The target is the anti-sigma factor antagonist from Thermotogales.

Target sequence: MQKSVMGDVVKFVIPEELELTNAQQIKKMIYEDAFEKGFKKVILDFSKTKYIDSTGLGVMVAIHKQALMNAGAVVFLHLDSNIKNLLKMTALDRILNIYDNEEEAVEFLNK

Starting nanobody, numbered sequentially along the chain: EVQLVESGGGVVQPGGSLRLSCVASRIGYTIEAAAWYRQTPGNQRDWLATILDEAITAYADSVKGRFTVSRDNAKNTVYLQMNSLRPEDTALYYCRDIFGGYWGQGTLVTVSS

In silico complex, binder last:
């Protein structure tokens, strides 16, 4: 999973699928490489992601909650329209920080 | 198969209060994240509130300040406390399990004098 650091912001590029078989590994990598290293500002880049199941949604929520507990935030960047519709249907779009522009995402995280 | 069961609906006067409850029918099933919706005849279901856990909630503008979503994890129950009820709150109220995608059958709330 591709990772990049821009000052105090860490970005992870999520693979093509986030689902039952890989969701816990991806969560573990983000916890170890962001939260355990003291990052409070996280971008999850979904530009490559085409499919998310209920386990993947649970991981997105878990990461959101952990960032808040650390007095930080996570942004969900470049979600495709089908995934955005899933979030709207579940009302998670009302809770999660969703952006289509990386610069705006960084501005949100720096507030 | 999991079904959610809403309860607590009834007839109440304007300005009154009701508390709705939502539980899962299957023993051992945990409602990890839930949302409340309401529906009037001929209309789509309107989202009202979402709860991820005790501290992470969101509300529709139409109910913010009047409705409170909460949960009791020991009872695996999700609640919607509705205060300052108005005639336009009359609707069928649904609970949804966000991660399982399950709905309840609805509980009717009628606000009239």
């Amino acid at each position: 999973m591709q990772k990049s650091v821009m000052g105090d912001v860490v970005k992870f590029v999520i693979p093509e699928e986030l689902e039952l078989t890989n969701a816990q590994q991806i969560k573990k990598m983000i916890y170890e490489d962001a939260f355990e290293k003291g990052f409070k500002k996280v971008i999850l880049d979904f530009s490559k992601t085409k499919y998310i199941d209920s386990t993947g949604l649970g991981v997105m929520v878990a990461i959101h909650k952990q960032a808040l507990m650390n007095a930080g935030a996570v942004v969900f960047l470049h979600l495709d329209s089908n995934i955005k519709n899933l979030l709207k249907m579940t009302a998670l779009d009302r809770i999660l920080n969703i952006y289509d522009n990386e610069e705006e995402a960084v501005e949100f995280l720096n507030k | 198969e999991v079904q959610l069961v809403e309860s607590g609906g009834g007839v109440v006067q304007p300005g009154g209060s009701l508390r709705l409850s939502c539980v899962a029918s299957r023993i051992g099933y945990t409602i990890e994240a839930a949302a409340w919706y309401r529906q009037t005849p001929g209309n789509q279901r309107d989202w009202l509130a979402t709860i991820l856990d005790e501290a992470i909630t969101a509300y529709a503008d139409s109910v913010k300040g009047r409705f409170t979503v909460s949960r009791d994890n020991a009872k695996n129950t999700v609640y919607l406390q509705m205060n300052s009820l108005r005639p336009e709150d009359t609707a069928l109220y649904y609970c949804r399990d966000i991660f399982g995608g399950y709905w309840g059958q609805g509980t009717l709330v009628t606000v009239s004098s």

Every structure and binding outcome here is a computed prediction, with no measured affinity behind it.

The first candidate changed two residues in the binder's CDR3 loop, isoleucine 98 to aspartate and phenylalanine 99 to tyrosine. Ile98 had rested on the target's Thr90 and Leu92, and Phe99 on its Leu57, Gly58 and Val61. Under these swaps, predicted binding was worse than for the starting design. No reliable pose emerged. Both swaps brought polar groups to a largely hydrophobic surface, where shedding their water may have been costly.

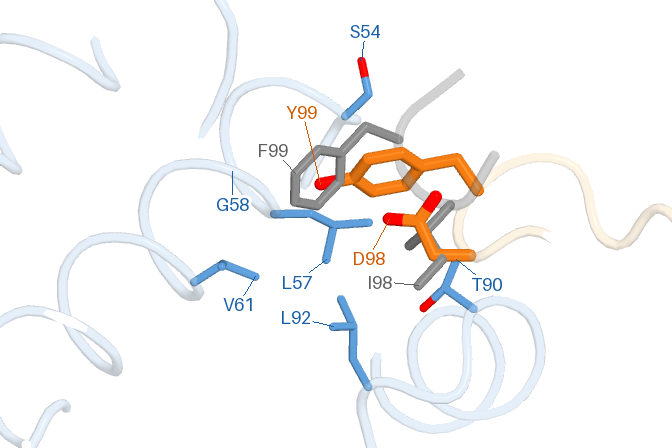
Binder swaps isoleucine 98 to aspartate and phenylalanine 99 to tyrosine, with old side chains gray, new ones orange, and target residues including Leu57, Val61 and Leu92 blue. These views use one predicted model apiece and draw its polar contacts as dashes; the text follows the consensus of the predictions, so the two can differ.

Another candidate paired isoleucine 56 to phenylalanine, in CDR2, with phenylalanine 99 to leucine. Ile56 had lain against the target's Lys65, Leu68 and Ile95, while Phe99 covered the patch around its Gly58. The predicted outcome, relative to the starting design, was a loss. The binder's placement was uncertain. Both positions stayed hydrophobic, which suggested a problem of shape at one or both.

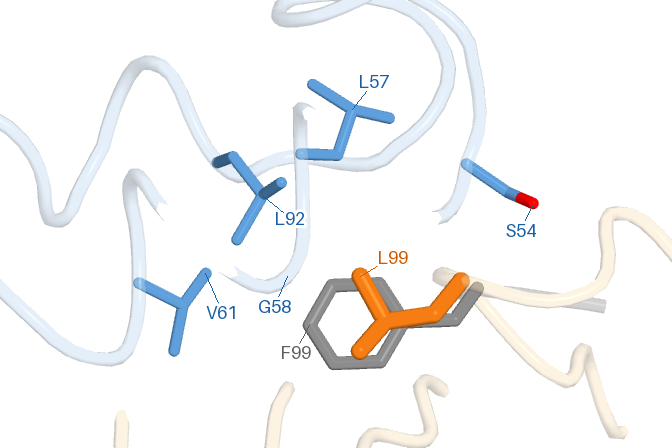
Phenylalanine 99 to leucine, near the target's Leu57, Gly58 and Val61.

Leucine 52 to methionine came next, with arginine 96 to glutamate. The binder's Leu52 had touched the target's Val61 and Ile95, and its Arg96 had hydrogen-bonded to the backbone of target Met89. The modelled interaction suffered, and the starting design stayed ahead. No dependable pose was found. Glutamate cannot donate a hydrogen bond to a backbone carbonyl as arginine can, though the flexible methionine may also have contributed.

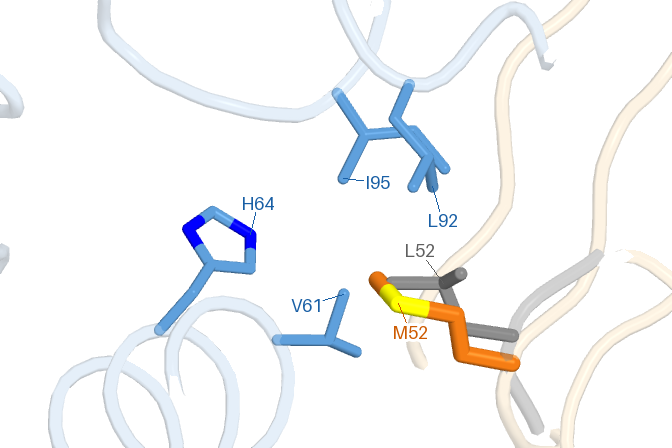
Leucine 52 to methionine, beside the target's Val61, Leu92 and Ile95.

Phenylalanine 99 to leucine was then tried alone, again replacing the ring that met the target's Leu57, Gly58 and Val61. This variant was predicted to engage the target far more strongly, and became the best design so far. Leu99 kept the contacts with Leu57 and Gly58 but let go of Val61, while the binder's Ile56 reached target His64. The smaller side chain probably let the binder settle more comfortably against the helix. By comparison, phenylalanine at 56 now looked responsible for the earlier pair's loss.

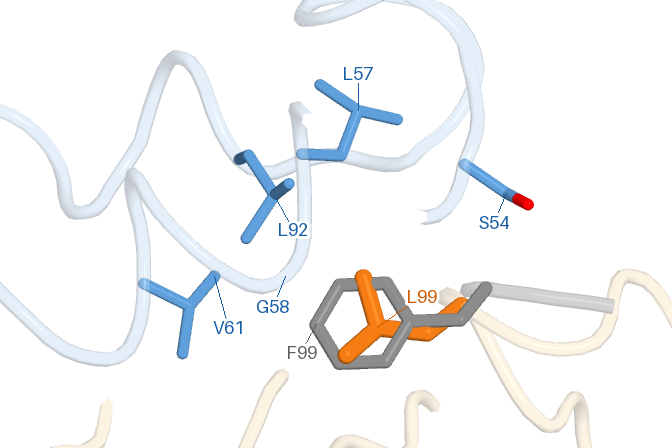
Phenylalanine 99 to leucine, with the target's Ser54, Leu57, Gly58 and Val61.

On the Leu99 design, a candidate combined leucine 52 to tyrosine, isoleucine 56 to glutamine and isoleucine 98 to asparagine. Leu52 had contacted the target's Val61 and Ile95 and made a backbone hydrogen bond to its Lys65. Ile56 had met target His64, Lys65 and Leu68, and Ile98 target Thr90 and Leu92. Following these swaps, computed binding was sharply reduced. The complex could not be modelled with confidence, plausibly because so much aliphatic surface had turned polar.

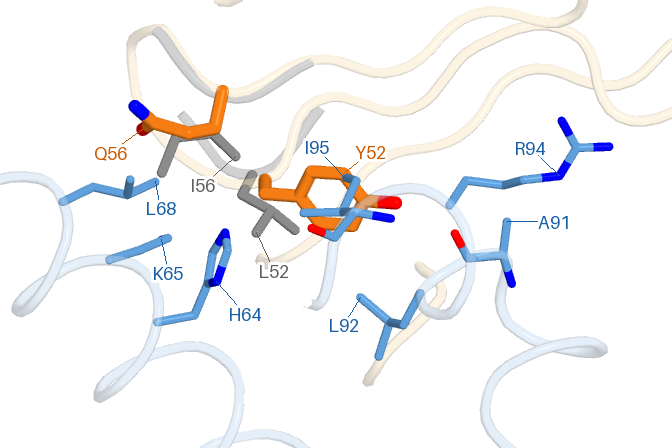
Leucine 52 to tyrosine and isoleucine 56 to glutamine, laid onto the earlier design's pose near the target's His64, Lys65, Leu68 and Ile95.

The next candidate carried threonine 50 to aspartate, leucine 52 to methionine and isoleucine 98 to valine. Thr50 and Leu52 had both leaned on the target's Ile95, and Ile98 on its Thr90 and Leu92. Once these were introduced, the nanobody became a much weaker binder in the prediction. Its pose was unresolved. A charge beside target Ile95 was a plausible cause, but could not be separated from the milder swaps.

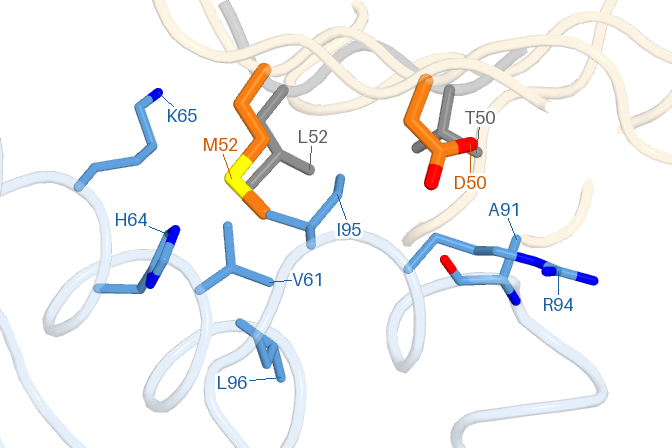
Threonine 50 to aspartate and leucine 52 to methionine, near the target's Val61, Arg94 and Ile95.

Glutamate 32 to glycine, in CDR1, was combined with leucine 52 to tyrosine and alanine 58 to glycine. Glu32 had only grazed the target's Lys65, Leu52 had spanned its Val61 and Ile95, and Ala58 had sat against its Arg94 and Ile95. Under this combination, predicted binding was far worse, so the Leu99 design stood. No convincing pose remained. Tyrosine may have been too bulky, and the glycines may have loosened the loops.

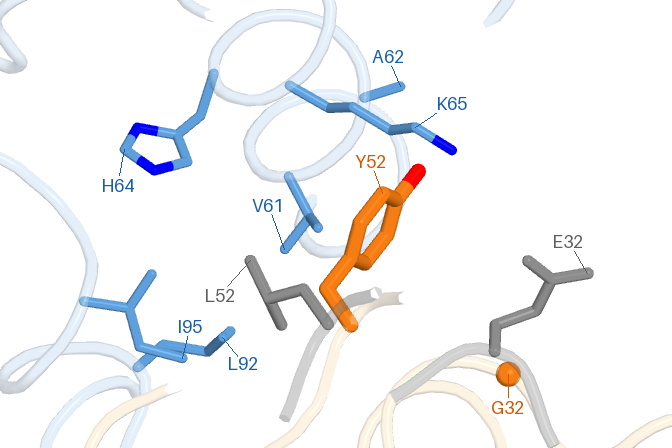
Glutamate 32 to glycine and leucine 52 to tyrosine, near the target's Val61, Lys65 and Ile95.

A further candidate brought together alanine 33 to valine, leucine 52 to isoleucine and glutamate 54 to proline. Of the old residues, only Leu52 had steady contacts, with the target's Val61, Lys65 and Ile95. The predicted outcome was a gain, and all three swaps were carried forward. Val33 now reached target Val61, Ile52 packed against all of leucine's partners, and Pro54 made no lasting contact. Branched side chains may have filled the space better, and proline may have stiffened CDR2, but no swap could be credited individually.

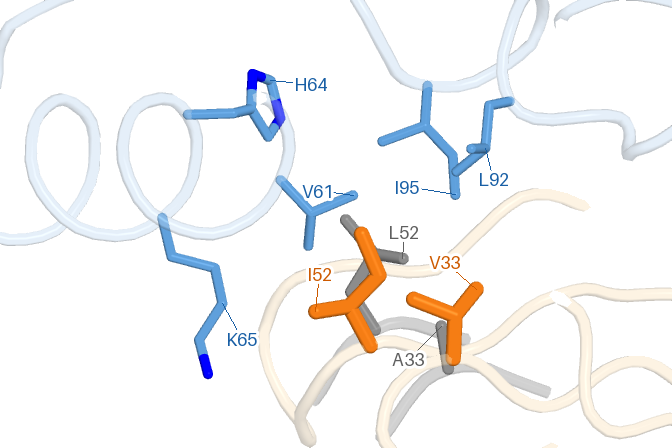
Alanine 33 to valine and leucine 52 to isoleucine, around the target's Val61, Lys65 and Ile95.

Isoleucine 56 to lysine was tested by itself, at a position that had touched the target's Lys65 and Leu68. The modelled interaction suffered badly against the best design so far. No trustworthy pose was obtained. The swap probably gave up hydrophobic packing on Leu68 while placing a positive charge beside that of Lys65.

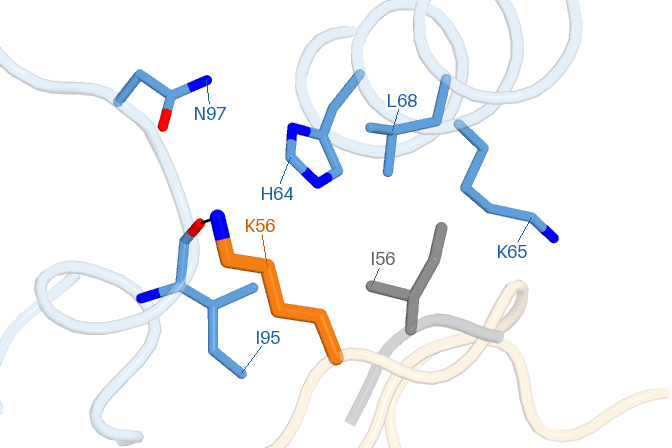
Isoleucine 56 to lysine, near the target's His64, Lys65 and Leu68.

Tyrosine 59 to valine altered a CDR2 residue with no steady hold on the target. This variant was predicted to engage the target about as strongly as the best design so far, and was not kept. The Val59 backbone hydrogen-bonded to target Arg94, and the binder's Asp61 formed a salt bridge with the same arginine. Such exposed polar contacts compete with water, which may have limited their worth.

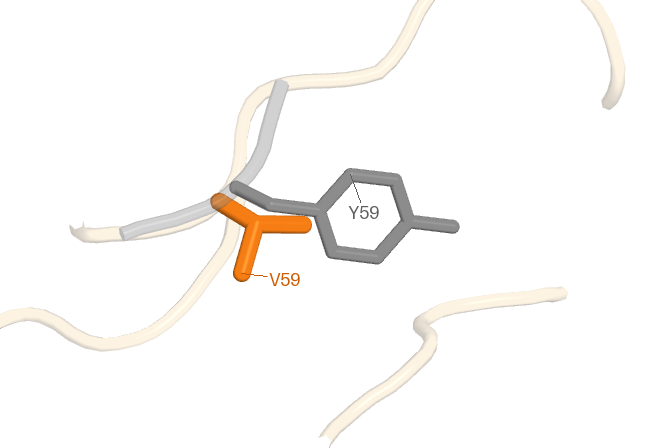
Tyrosine 59 to valine, with no target residue close enough to be drawn.

Valine 33 to alanine was then paired with aspartate 53 to serine. Val33 had touched the target's Val61, whereas Asp53 had only brushed its Lys65. Following these swaps, predicted binding was reduced, and neither was retained. Ala33 no longer reached Val61, while Ser53 made a backbone hydrogen bond to Lys65. That bond apparently did not make up for the lost packing, the lost negative charge, or both.

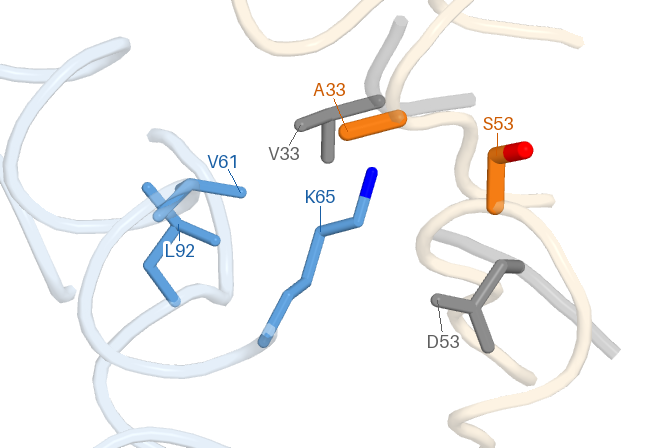
Valine 33 to alanine and aspartate 53 to serine, near the target's Val61 and Lys65.

Another candidate changed alanine 55 to glycine and isoleucine 56 to leucine. Ala55 had made no steady contact, and Ile56 had lain on the target's Lys65 and Leu68. With both introduced, the nanobody became a tighter binder in the prediction, and the new best design so far. Gly55 stayed clear of the target, while Leu56 met its Leu68 and Ile95. The binder's Ile52 also reached target Leu92, and its Asp53 formed a salt bridge with target Lys65. Leucine's shape, glycine's backbone freedom, or both may have seated CDR2 better.

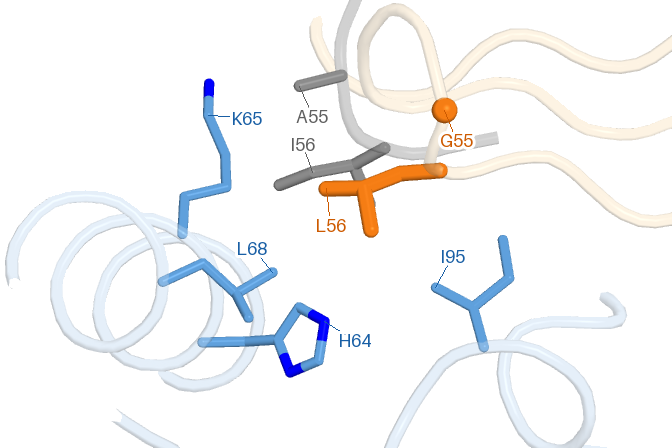
Alanine 55 to glycine and isoleucine 56 to leucine, beside the target's Lys65, Leu68 and Ile95.

Leucine 99 to phenylalanine restored the original ring where leucine had rested on the target's Leu57 and Gly58. Under this swap, predicted binding was far worse, and leucine stayed. Phe99 itself touched more of the target, adding Val61 and Leu92, but the binder's Val33 lost target Val61 and its Thr50 lost target Ile95. The ring seemed to act as a wedge, gaining contacts at the expense of the wider fit.

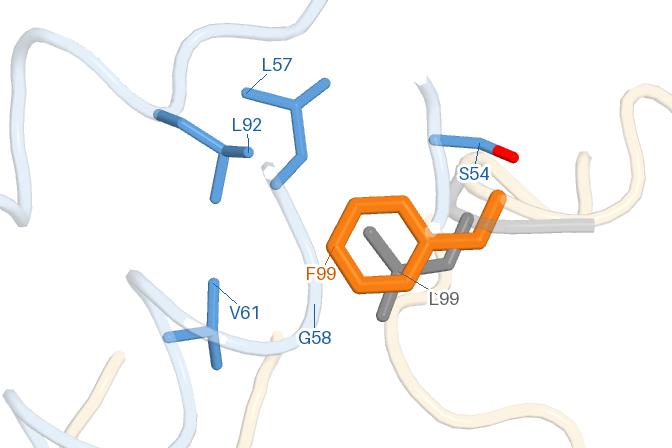
Leucine 99 to phenylalanine, among the target's Leu57, Gly58, Val61 and Leu92.

Isoleucine 52 to threonine, aspartate 53 to threonine and leucine 99 to tyrosine were tried together. Ile52 had contacted the target's Val61, Lys65, Leu92 and Ile95, Asp53 had paired with its Lys65, and Leu99 had covered its Leu57 and Gly58. The predicted outcome, against the best design so far, was a heavy loss. The binder could not be placed reliably. Reduced hydrophobic packing, the missing charge and another ring at 99 could each have contributed.

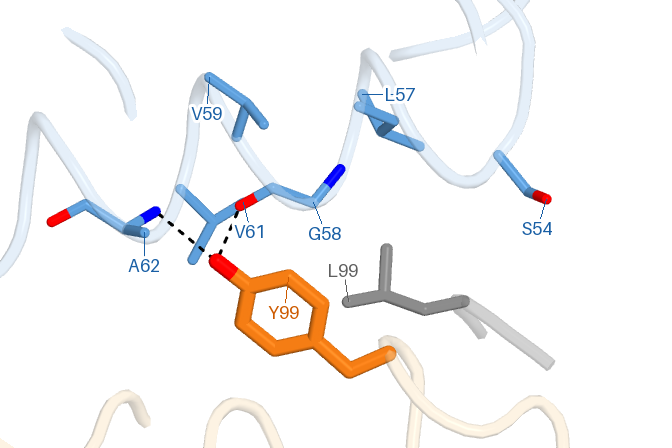
Leucine 99 to tyrosine, near the target's Leu57, Gly58 and Val61.

Tyrosine 59 to valine returned, now on the design carrying Gly55 and Leu56, where the Tyr59 backbone hydrogen-bonded to the target's Arg94. The modelled interaction benefited, and the swap was kept. Val59 only skimmed Arg94, but the binder's Asp61 gained a salt bridge to it. That bridge had also appeared when the swap made no difference, so the contacts did not fully explain the gain. The effect may have depended on the altered CDR2.

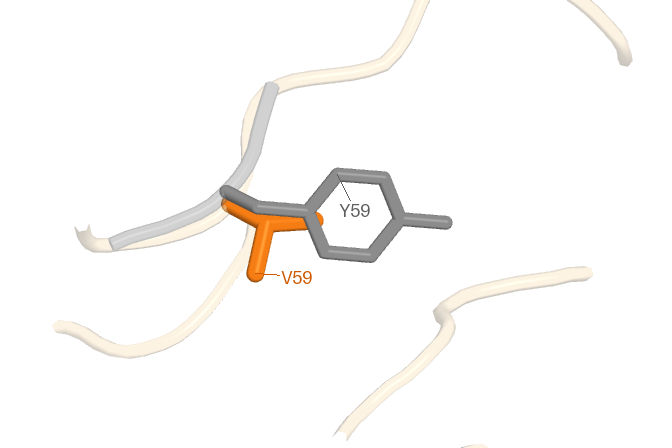
Tyrosine 59 to valine, with no target residue near enough to show.

A candidate built on that design combined aspartate 53 to phenylalanine with valine 59 to alanine. Asp53 had held the salt bridge to the target's Lys65, and Val59 had made only glancing contact with its Arg94. This variant was predicted to engage the target far less strongly, and was dropped. Phe53 lay against Lys65, and the Ala59 backbone hydrogen-bonded to Arg94. Meanwhile, the binder's Thr50 lost a hydrogen bond to the backbone of target Thr90, and its Ile52 lost target Leu92. Trading a charge pair for a ring probably unsettled CDR2, although alanine's part was not isolated.

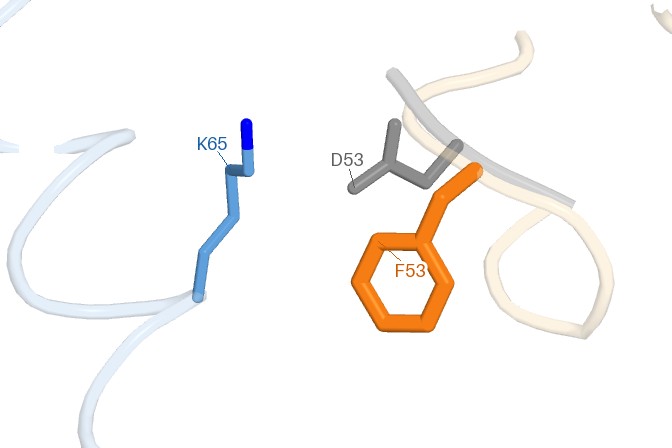
Aspartate 53 to phenylalanine, beside the target's Lys65.

The best design overall carried Val33, Ile52, Pro54, Gly55, Leu56, Val59 and Leu99. It was predicted to bind far better than the starting nanobody, with a confidently modelled interface.

Final sequence: EVQLVESGGGVVQPGGSLRLSCVASRIGYTIEVAAWYRQTPGNQRDWLATIIDPGLTAVADSVKGRFTVSRDNAKNTVYLQMNSLRPEDTALYYCRDILGGYWGQGTLVTVSS

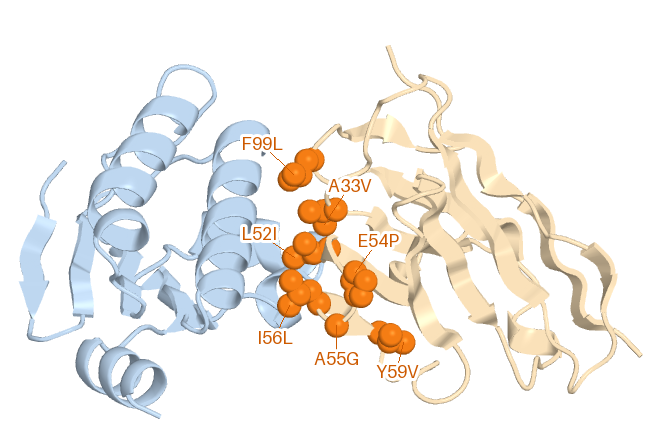
The whole final complex, with the target pale blue, the binder pale orange and the side chains that differ from the start as orange spheres.

The predictions favored medium-sized aliphatic side chains on this target's hydrophobic helical surface. The clearest preference was for leucine over phenylalanine at binder position 99, against target Leu57 and Gly58. The binder's Val33 and Ile52 covered target Val61, its Ile52, Leu56 and Ala58 surrounded target Ile95, and its Ile98 rested on target Thr90.

Around that core, the favored design offered acidic partners to the target's positive charges, with binder Asp53 meeting Lys65 and binder Asp61 meeting Arg94. The binder's Tyr37 and Thr50 hydrogen-bonded to the target backbone at Met89 and Thr90, and its Trp47 lay on target Ala91 and Arg94, although Tyr37 and Trp47 were never varied.

The predictions argued most directly against an aromatic ring at binder position 99 or 56 and against lysine at 56. Candidates with polar residues at 52 or 98, or without aspartate at 53, also fared poorly, though always alongside other swaps. Overall, the models favored side chains that let the whole binding face settle, even when a larger one could touch more of the target.